The only phenylalanine in this binding site lay on a strand, in a surface that also offered several methionines and a set of polar loops. The target was a DUF1579 domain-containing protein from Bacteroidota, possibly just one domain of it. Every structure and binding effect described here was computed rather than measured.

Target sequence: MNNNRIENTEFKKLIGKWKTEGRILATENSPEMKITGTDTYELILNGYFVLHKADVMMGKERSKTFEIIGLDPQNDRITLEHYNNQGASGKMSGTLKNNELKIYGEMLRFKGKLNASDNQLIGTWEKKDDLGEWKSFLGMKLTK

Starting minibinder, 68 residues: MSPILREALERVRTGRVREARRLLREEIAEFKRRVARGELTPEEQVEEGKSFVIVLVRILMAESNPNN

Co-folded model of the target and the binder:
């Protein structure tokens, strides 16, 4: 059994090309903003990793991210390493179990759910505010 | 986008995320003062607000590095 290959996990349910729709919530100082574009997930390197590419518009700003996703065998989690079109990079961890995708970073976290047909993912990014409290920030819907 | 917000984006690009966040906070504070003084049209207020969101998202993505 090859337990270090991400292709042998529920994460294979994300493989494919998704139409992406999102809404950044309005605040007292800013309007609601729409996010639109695509997310693709592709098995690479003999199924050990997934290459995730996001290509979205955030208002008039284009945001492109490449992300390498793999298993962390010591912690039964996935690792996500991302690089974007502003030259920044970062690392998060997460899980995908029972159609529930969770991603954890220091200042951001995501919780979302795949539907029964594995063709719709709906979820929310939350951000940590100055008081250390998690606040909803961005709602996402991906469809195949 | 204002010159200060463009500077904040440059700070993100070069890894100076705390400086970028400081610049964003200062620009929002100045924005609030200008609104209170009646110095911005409704259209200008909306466009500034969108710029704050763009910069904040870039900062948040750059700050999402867990200490390993």
């Amino acid at each position: 059994m090859n337990n270090n290959r991400i292709e042998n996990t529920e994460f294979k349910k994300l493989i494919g090309k998704w139409k992406t729709e999102g809404r950044i919530l309005a605040t007292e100082n800013s309007p609601e903003m729409k996010i639109t574009g695509t997310d693709t997930y592709e098995l690479i390197l003999n199924g050990y990793f997934v290459l995730h590419k996001a290509d979205v518009m955030m208002g008039k700003e284009r945001s492109k991210t490449f992300e390498i996703i793999g298993l962390d065998p010591q912690n039964d989690r996935i690792t996500l390493e991302h690089y974007n079109n502003q030259g920044a990079s970062g690392k998060m961890s997460g899980t995908l179990k029972n159609n529930e995708l969770k991603i954890y970073g220091e200042m951001l976290r995501f919780k979302g759910k795949l539907n029964a047909s594995d063709n719709q993912l709906i979820g929310t990014w939350e951000k940590k505010d100055d008081l250390g409290e998690w606040k909803s920030f961005l709602g996402m819907k991906l469809t195949k | 986008m204002s010159p200060i917000l463009r500077e904040a984006l440059e700070r993100v690009r070069t890894g100076r995320v705390r400086e970028a966040r400081r610049l964003l906070r200062e620009e929002i504070a100045e924005f609030k003062r200008r609104v209170a003084r009646g110095e911005l049209t409704p259209e200008e207020q909306v466009e500034e607000g969108k710029s704050f969101v763009i910069v904040l998202v870039r900062i948040l993505m750059a700050e999402s590095n867990p200490n390993n």

The binder made most of its contacts through helix 3. Helix 1 touched target Q86, and K32 on helix 2 formed a salt bridge with target E28. Each candidate carried one swap in the binder and was compared with the parent sequence, meaning the best design up to that point.

## Candidate 1: N65S

Binder N65, in the loop after helix 3, only grazed target K91. With serine there, the candidate scored about level with the parent sequence and was not kept. S65 brushed target G90, K91 and E106, while binder V57 lost its packing against target F137. Such light loop contacts probably contributed little.

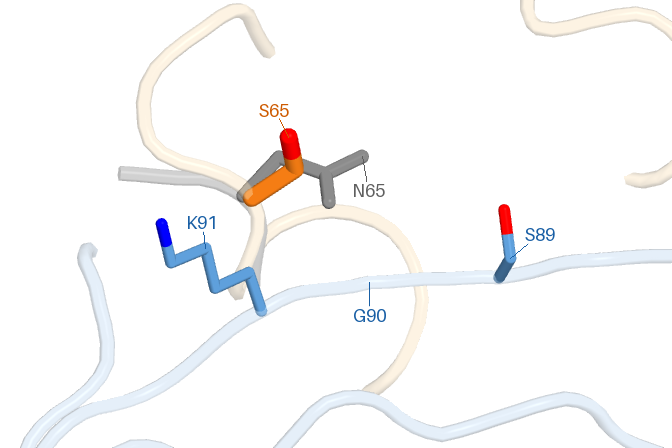
The N65S swap, with the old side chain in gray, the new one in orange and target S89, G90 and K91 in blue. Dashes in these pictures mark polar contacts in a single prediction; the discussion ignores those that don't recur across predictions.

## Candidate 2: R58Y

On helix 3, binder R58 formed a salt bridge with target E61, hydrogen-bonded to N85 and the R62 backbone, and lay against S63 and Q86. The tyrosine version was predicted to bind more tightly and became the parent sequence.

Y58 packed against target M58, N84 and Q86 and hydrogen-bonded to S63 and N85. Binder N65 also settled against target G90. The salt bridge was gone, but a rigid ring with a hydroxyl tip may have suited this mixed patch better, covering the methionine while still satisfying polar neighbors.

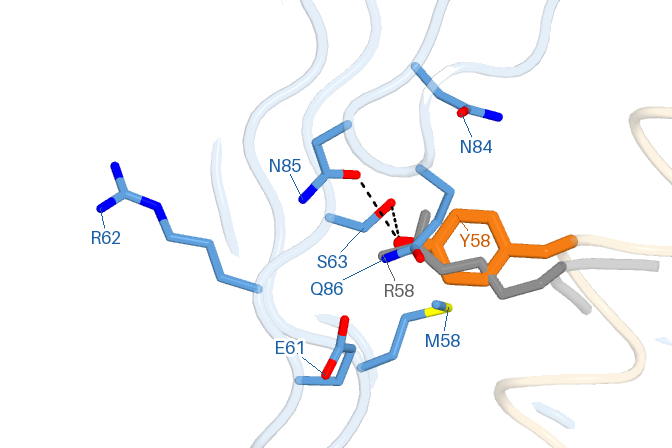
R58Y among target M58, E61, R62, S63, N84, N85 and Q86.

## Candidate 3: Y58H

Histidine replaced the binder's new tyrosine, which had reached target M58, S63 and the stretch from N84 to Q86. This candidate came out behind in the prediction, so Y58 stayed. H58 hydrogen-bonded to target N84 and still touched Q86, but lost M58, S63 and N85. The smaller ring was probably too short to span the patch.

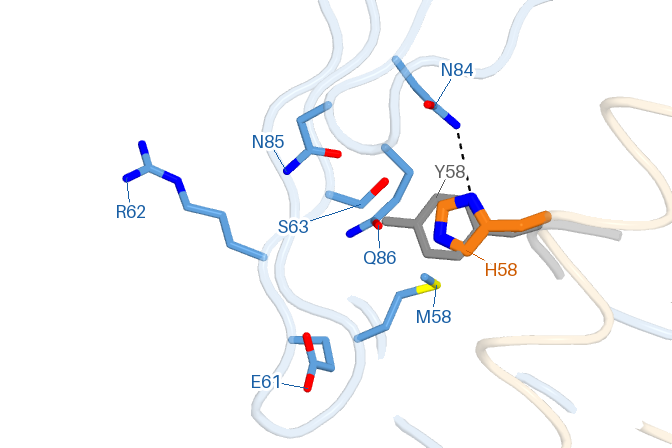
Y58H with target residues including M58, S63, N84, N85 and Q86.

## Candidate 4: R13F

Binder R13, on helix 1, rested against target G87 in the parent sequence. Phenylalanine scored far below it and was dropped. No reliable bound arrangement emerged, so there were no new contacts to interpret. A rigid, nonpolar ring may have been a poor substitute for a flexible, charged side chain here.

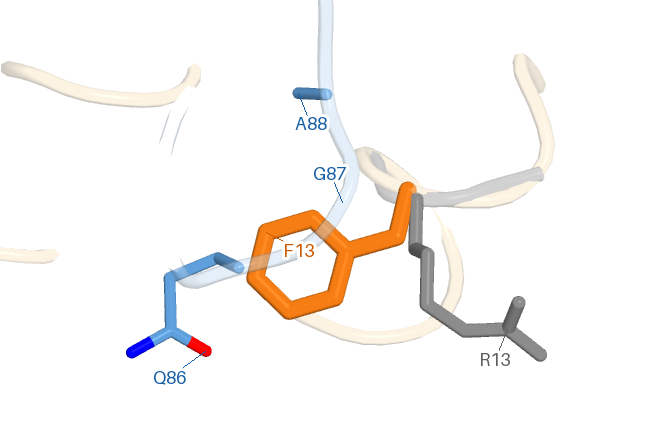
R13F beside target Q86, G87 and A88.

## Candidate 5: K50Y

Binder K50, on helix 3, lay across target P31 and M33. Tyrosine came out ahead in the prediction and was carried forward alongside Y58.

Y50 retained that packing and added a hydrogen bond to the backbone of target E32, while binder V46 gained contact with target P31. The lysine had formed no salt bridge with the target, so its charge was probably dispensable, and a flat ring can cover proline and methionine more broadly.

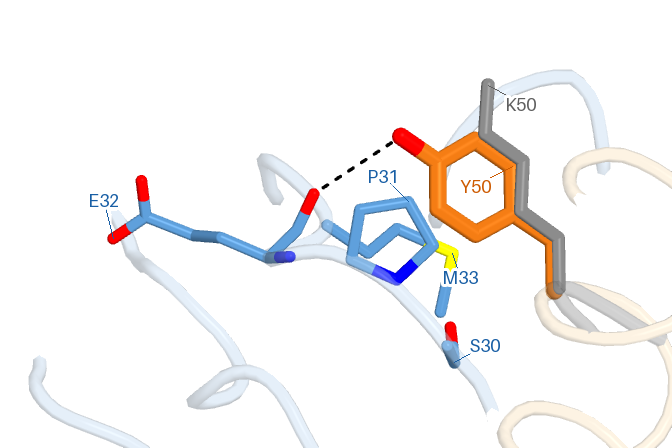
K50Y alongside target S30, P31, E32 and M33.

## Candidate 6: E63D

Near the end of helix 3, binder E63 leaned on target M107. Shortening it to aspartate left predicted binding essentially unchanged, and the parent sequence stood. D63 still reached M107, which suggests that the extra methylene mattered little.

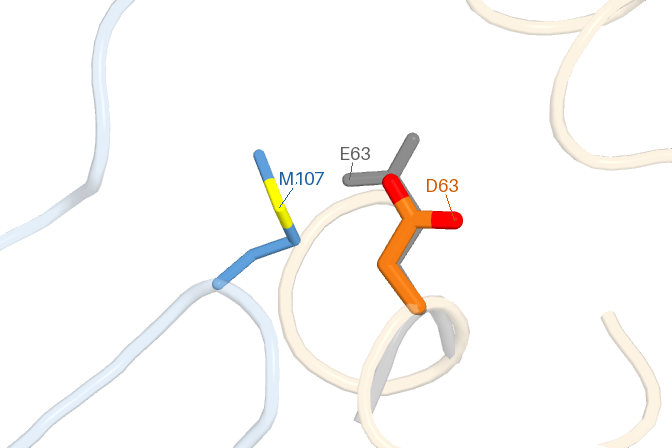
E63D next to target M107.

## Candidate 7: N65S

This loop swap recurred with both tyrosines in place, and binder N65 again made only glancing contact with target K91. The score was about even, so asparagine remained. S65 packed against target G90 and hydrogen-bonded to the K91 backbone. Binder S64 gained packing with target G105 and hydrogen bonds to the E106 and M107 backbones. The contacts did not explain why these additions brought no benefit.

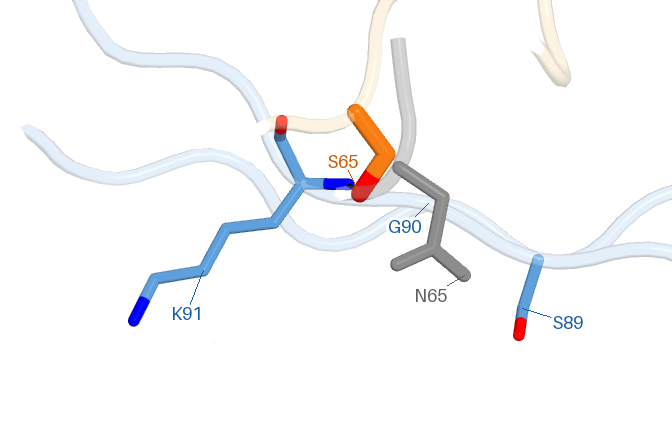
N65S near target S89, G90 and K91.

## Candidate 8: L60M

Binder L60, on helix 3, sat against target L108, K127 and F137. The methionine candidate was superior by the score and took over as the parent sequence.

M60 held those contacts and extended to target M107. Methionine is longer than leucine and unbranched, so it probably followed this largely nonpolar surface more closely while adding little bulk.

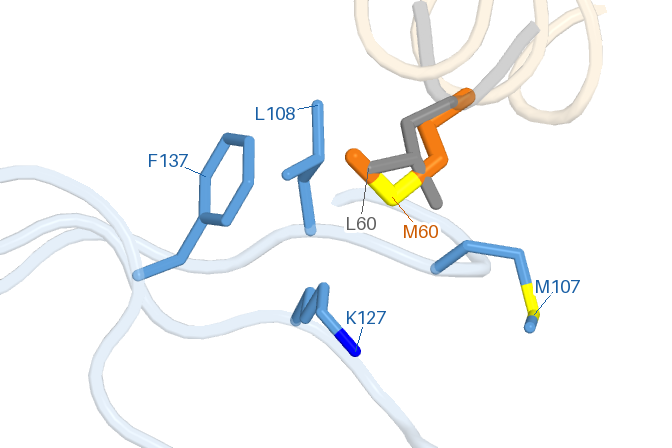
L60M amid target M107, L108, K127 and F137.

## Candidate 9: V46F

Early in helix 3, binder V46 touched target P31. With phenylalanine, the design was predicted to bind far more weakly and was discarded. F46 still met P31, but binder L9, R13 and M60 lost contact with target Q86, G87 and M107, respectively. The bulky ring may have shifted the binder's seating, loosening distant parts of the interface.

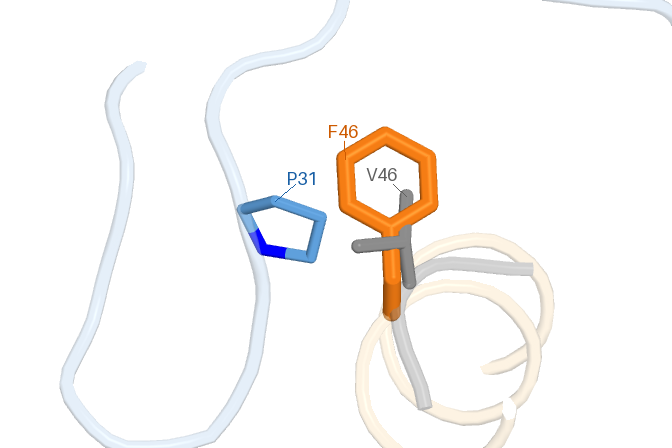
V46F beside target P31.

## Candidate 10: R21H

Binder R21, on helix 2, only just reached target M107. Histidine fell far behind in the prediction, and arginine was retained.

H21 had no consistent target contact. Binder L56, M60 and M61 lost their packing with target K127, M107 and H82, respectively, although binder P66 picked up target K91. The arginine may have helped position helix 3, a role its faint direct contact would not reveal.

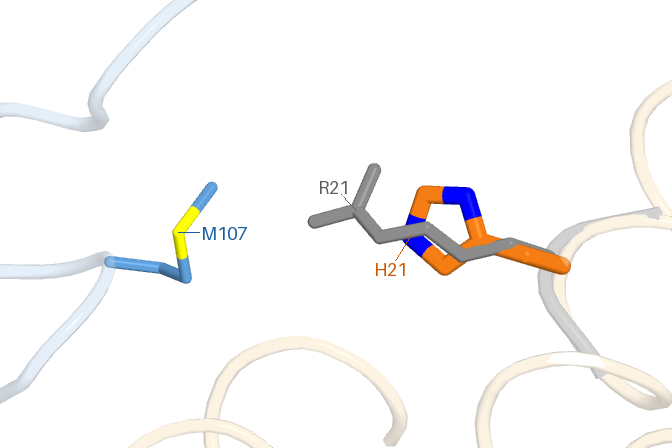
R21H shown with target M107.

## Candidate 11: A62M

On helix 3, binder A62 skimmed target A88 and S89. The methionine version was greatly inferior by the score and was not adopted. M62 packed against those same residues, but binder M61 lost target N84, and binder S64 and N65 lost their hydrogen bonds to target K91 and S89. The longer side chain probably acted as a wedge where the helix needed to lie close.

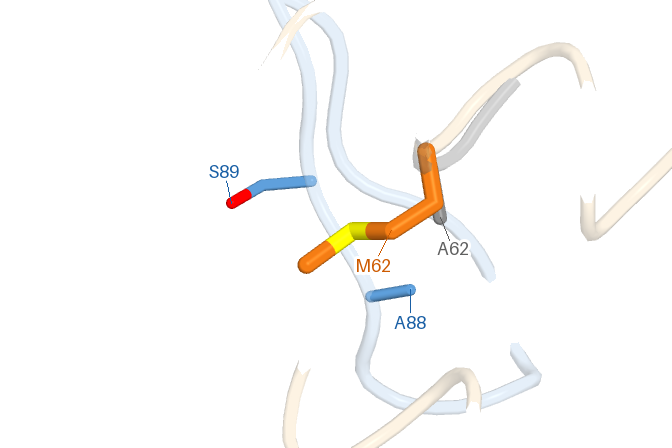
A62M next to target A88 and S89.

## Candidate 12: F52Y

Binder F52, on helix 3, made marginal contact with target N29. Adding a hydroxyl made no appreciable difference to the prediction, so the parent sequence was unchanged. Y52 found no steady partner on the target, consistent with a position outside the main binding face.

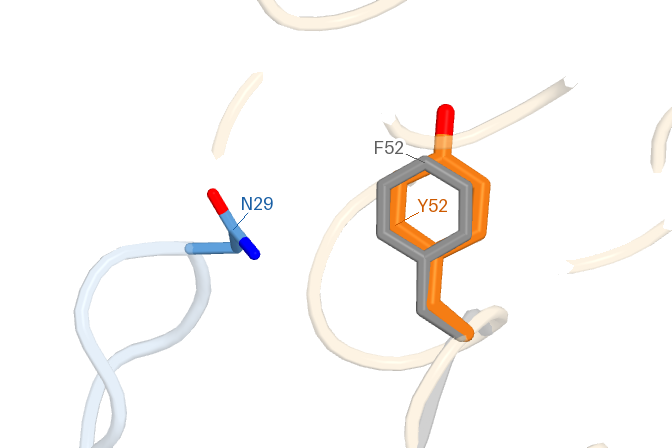
F52Y shown with target N29.

## Candidate 13: R21Y

Tyrosine took the place of binder R21, with its faint touch on target M107. This candidate scored below the parent sequence and was set aside. Y21 made no lasting target contact, and binder L9, L56 and M60 came away from target Q86, K127 and M107, respectively. Both rings tried here disturbed L56 and M60, suggesting that arginine's length or charge supported their placement.

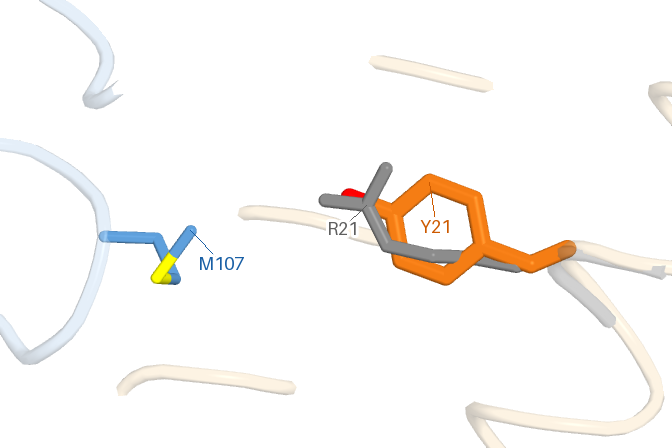
R21Y in a view with target M107.

## Candidate 14: V46I

Binder V46, resting on target P31, was enlarged to isoleucine. The two designs roughly tied in the prediction, and valine stayed. I46 kept the proline contact. This position apparently had room for an extra carbon, though not for the phenyl ring tried earlier.

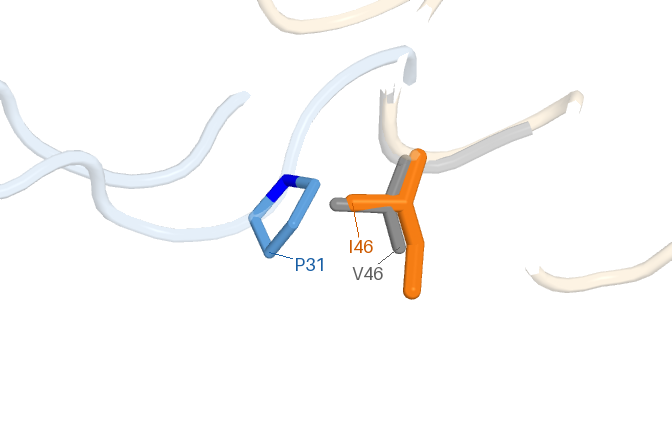
V46I near target P31.

## Candidate 15: M61K

Binder M61, on helix 3, packed against target H82 and N84 and hydrogen-bonded to H82 through its own backbone. The lysine candidate was predicted to bind much more weakly and was rejected.

K61 merely brushed target T65, H82, S89, G90 and L108, while binder L56 and M60 lost target K127 and M107. Lysine resembles methionine in shape, so the likely problem was the cost of partly burying a charge with no acidic partner.

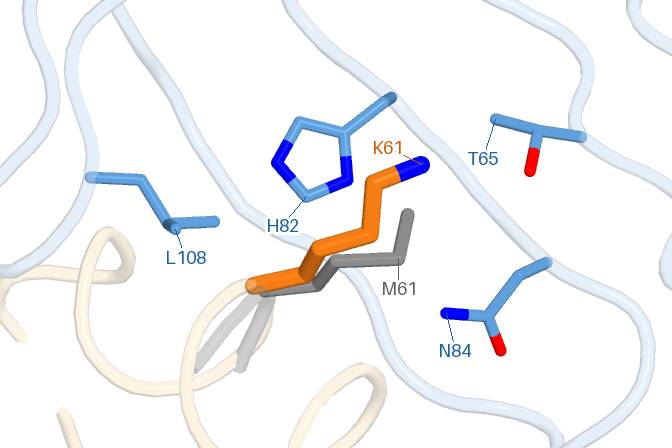
M61K among target T65, H82, N84 and L108.

## Candidate 16: I54W

In the middle of helix 3, binder I54 contacted target M33, M58 and E61. Tryptophan scored on a par with the parent sequence and was not carried forward.

W54 kept those partners, reached target K60 and hydrogen-bonded to the target M58 backbone. Meanwhile, binder Y58 traded its hydrogen bonds with target S63 and N85 for one with E61, and its packing moved from N84 to E61 and S63. The gains and losses may have cancelled out.

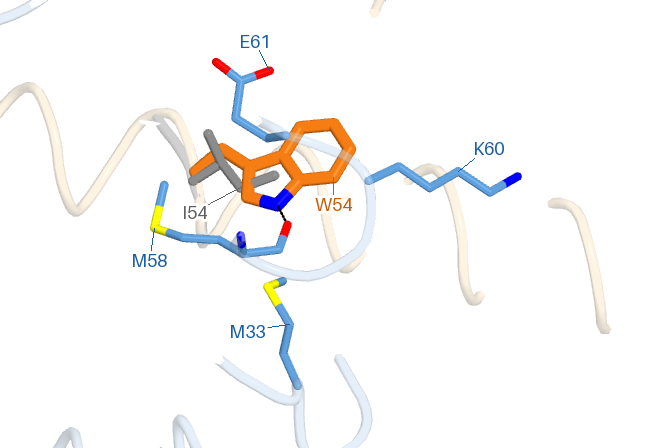
I54W with target M33, M58, K60 and E61.

## The final design and what the target wants

The best design was K50Y+R58Y+L60M, from candidate 8. It scored far above the starting design, and its interface was predicted with confidence.

Final sequence: MSPILREALERVRTGRVREARRLLREEIAEFKRRVARGELTPEEQVEEGYSFVIVLVYIMMAESNPNN

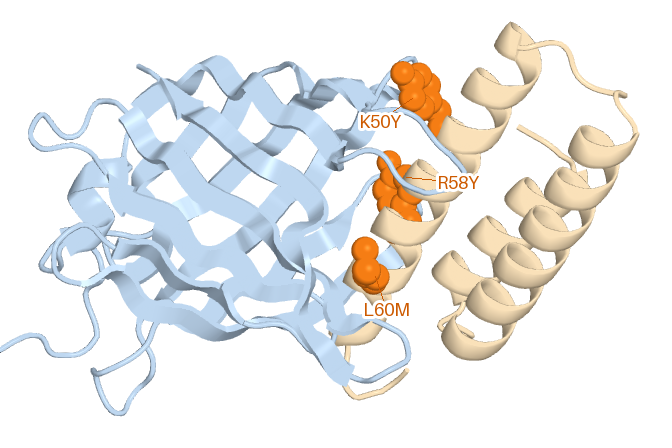
The whole final complex, with the target in pale blue, the binder in pale orange and the K50Y+R58Y+L60M side chains as orange spheres.

The predictions favored a helix presenting a mostly nonpolar face to the target's strands. Binder V53, I54 and V57 together covered target I24, M33, M58 and F137. Flexible, uncharged methionines suited binder position 60, against target M107, L108, K127 and F137, and position 61, against target H82 and N84. Tyrosine was preferred at binder positions 50 and 58, where packing surfaces lay beside hydrogen-bond partners.

Around that core, the predictions favored keeping binder R13 and R21, valine or isoleucine at 46, and a small alanine at 62. The swaps tried at 52, 54, 63 and 65 were neutral, even when they added contacts. The changes to avoid, by these predictions, were rings at 13, 21 or 46, the shorter histidine at 58, a positive charge at 61 and extra bulk at 62.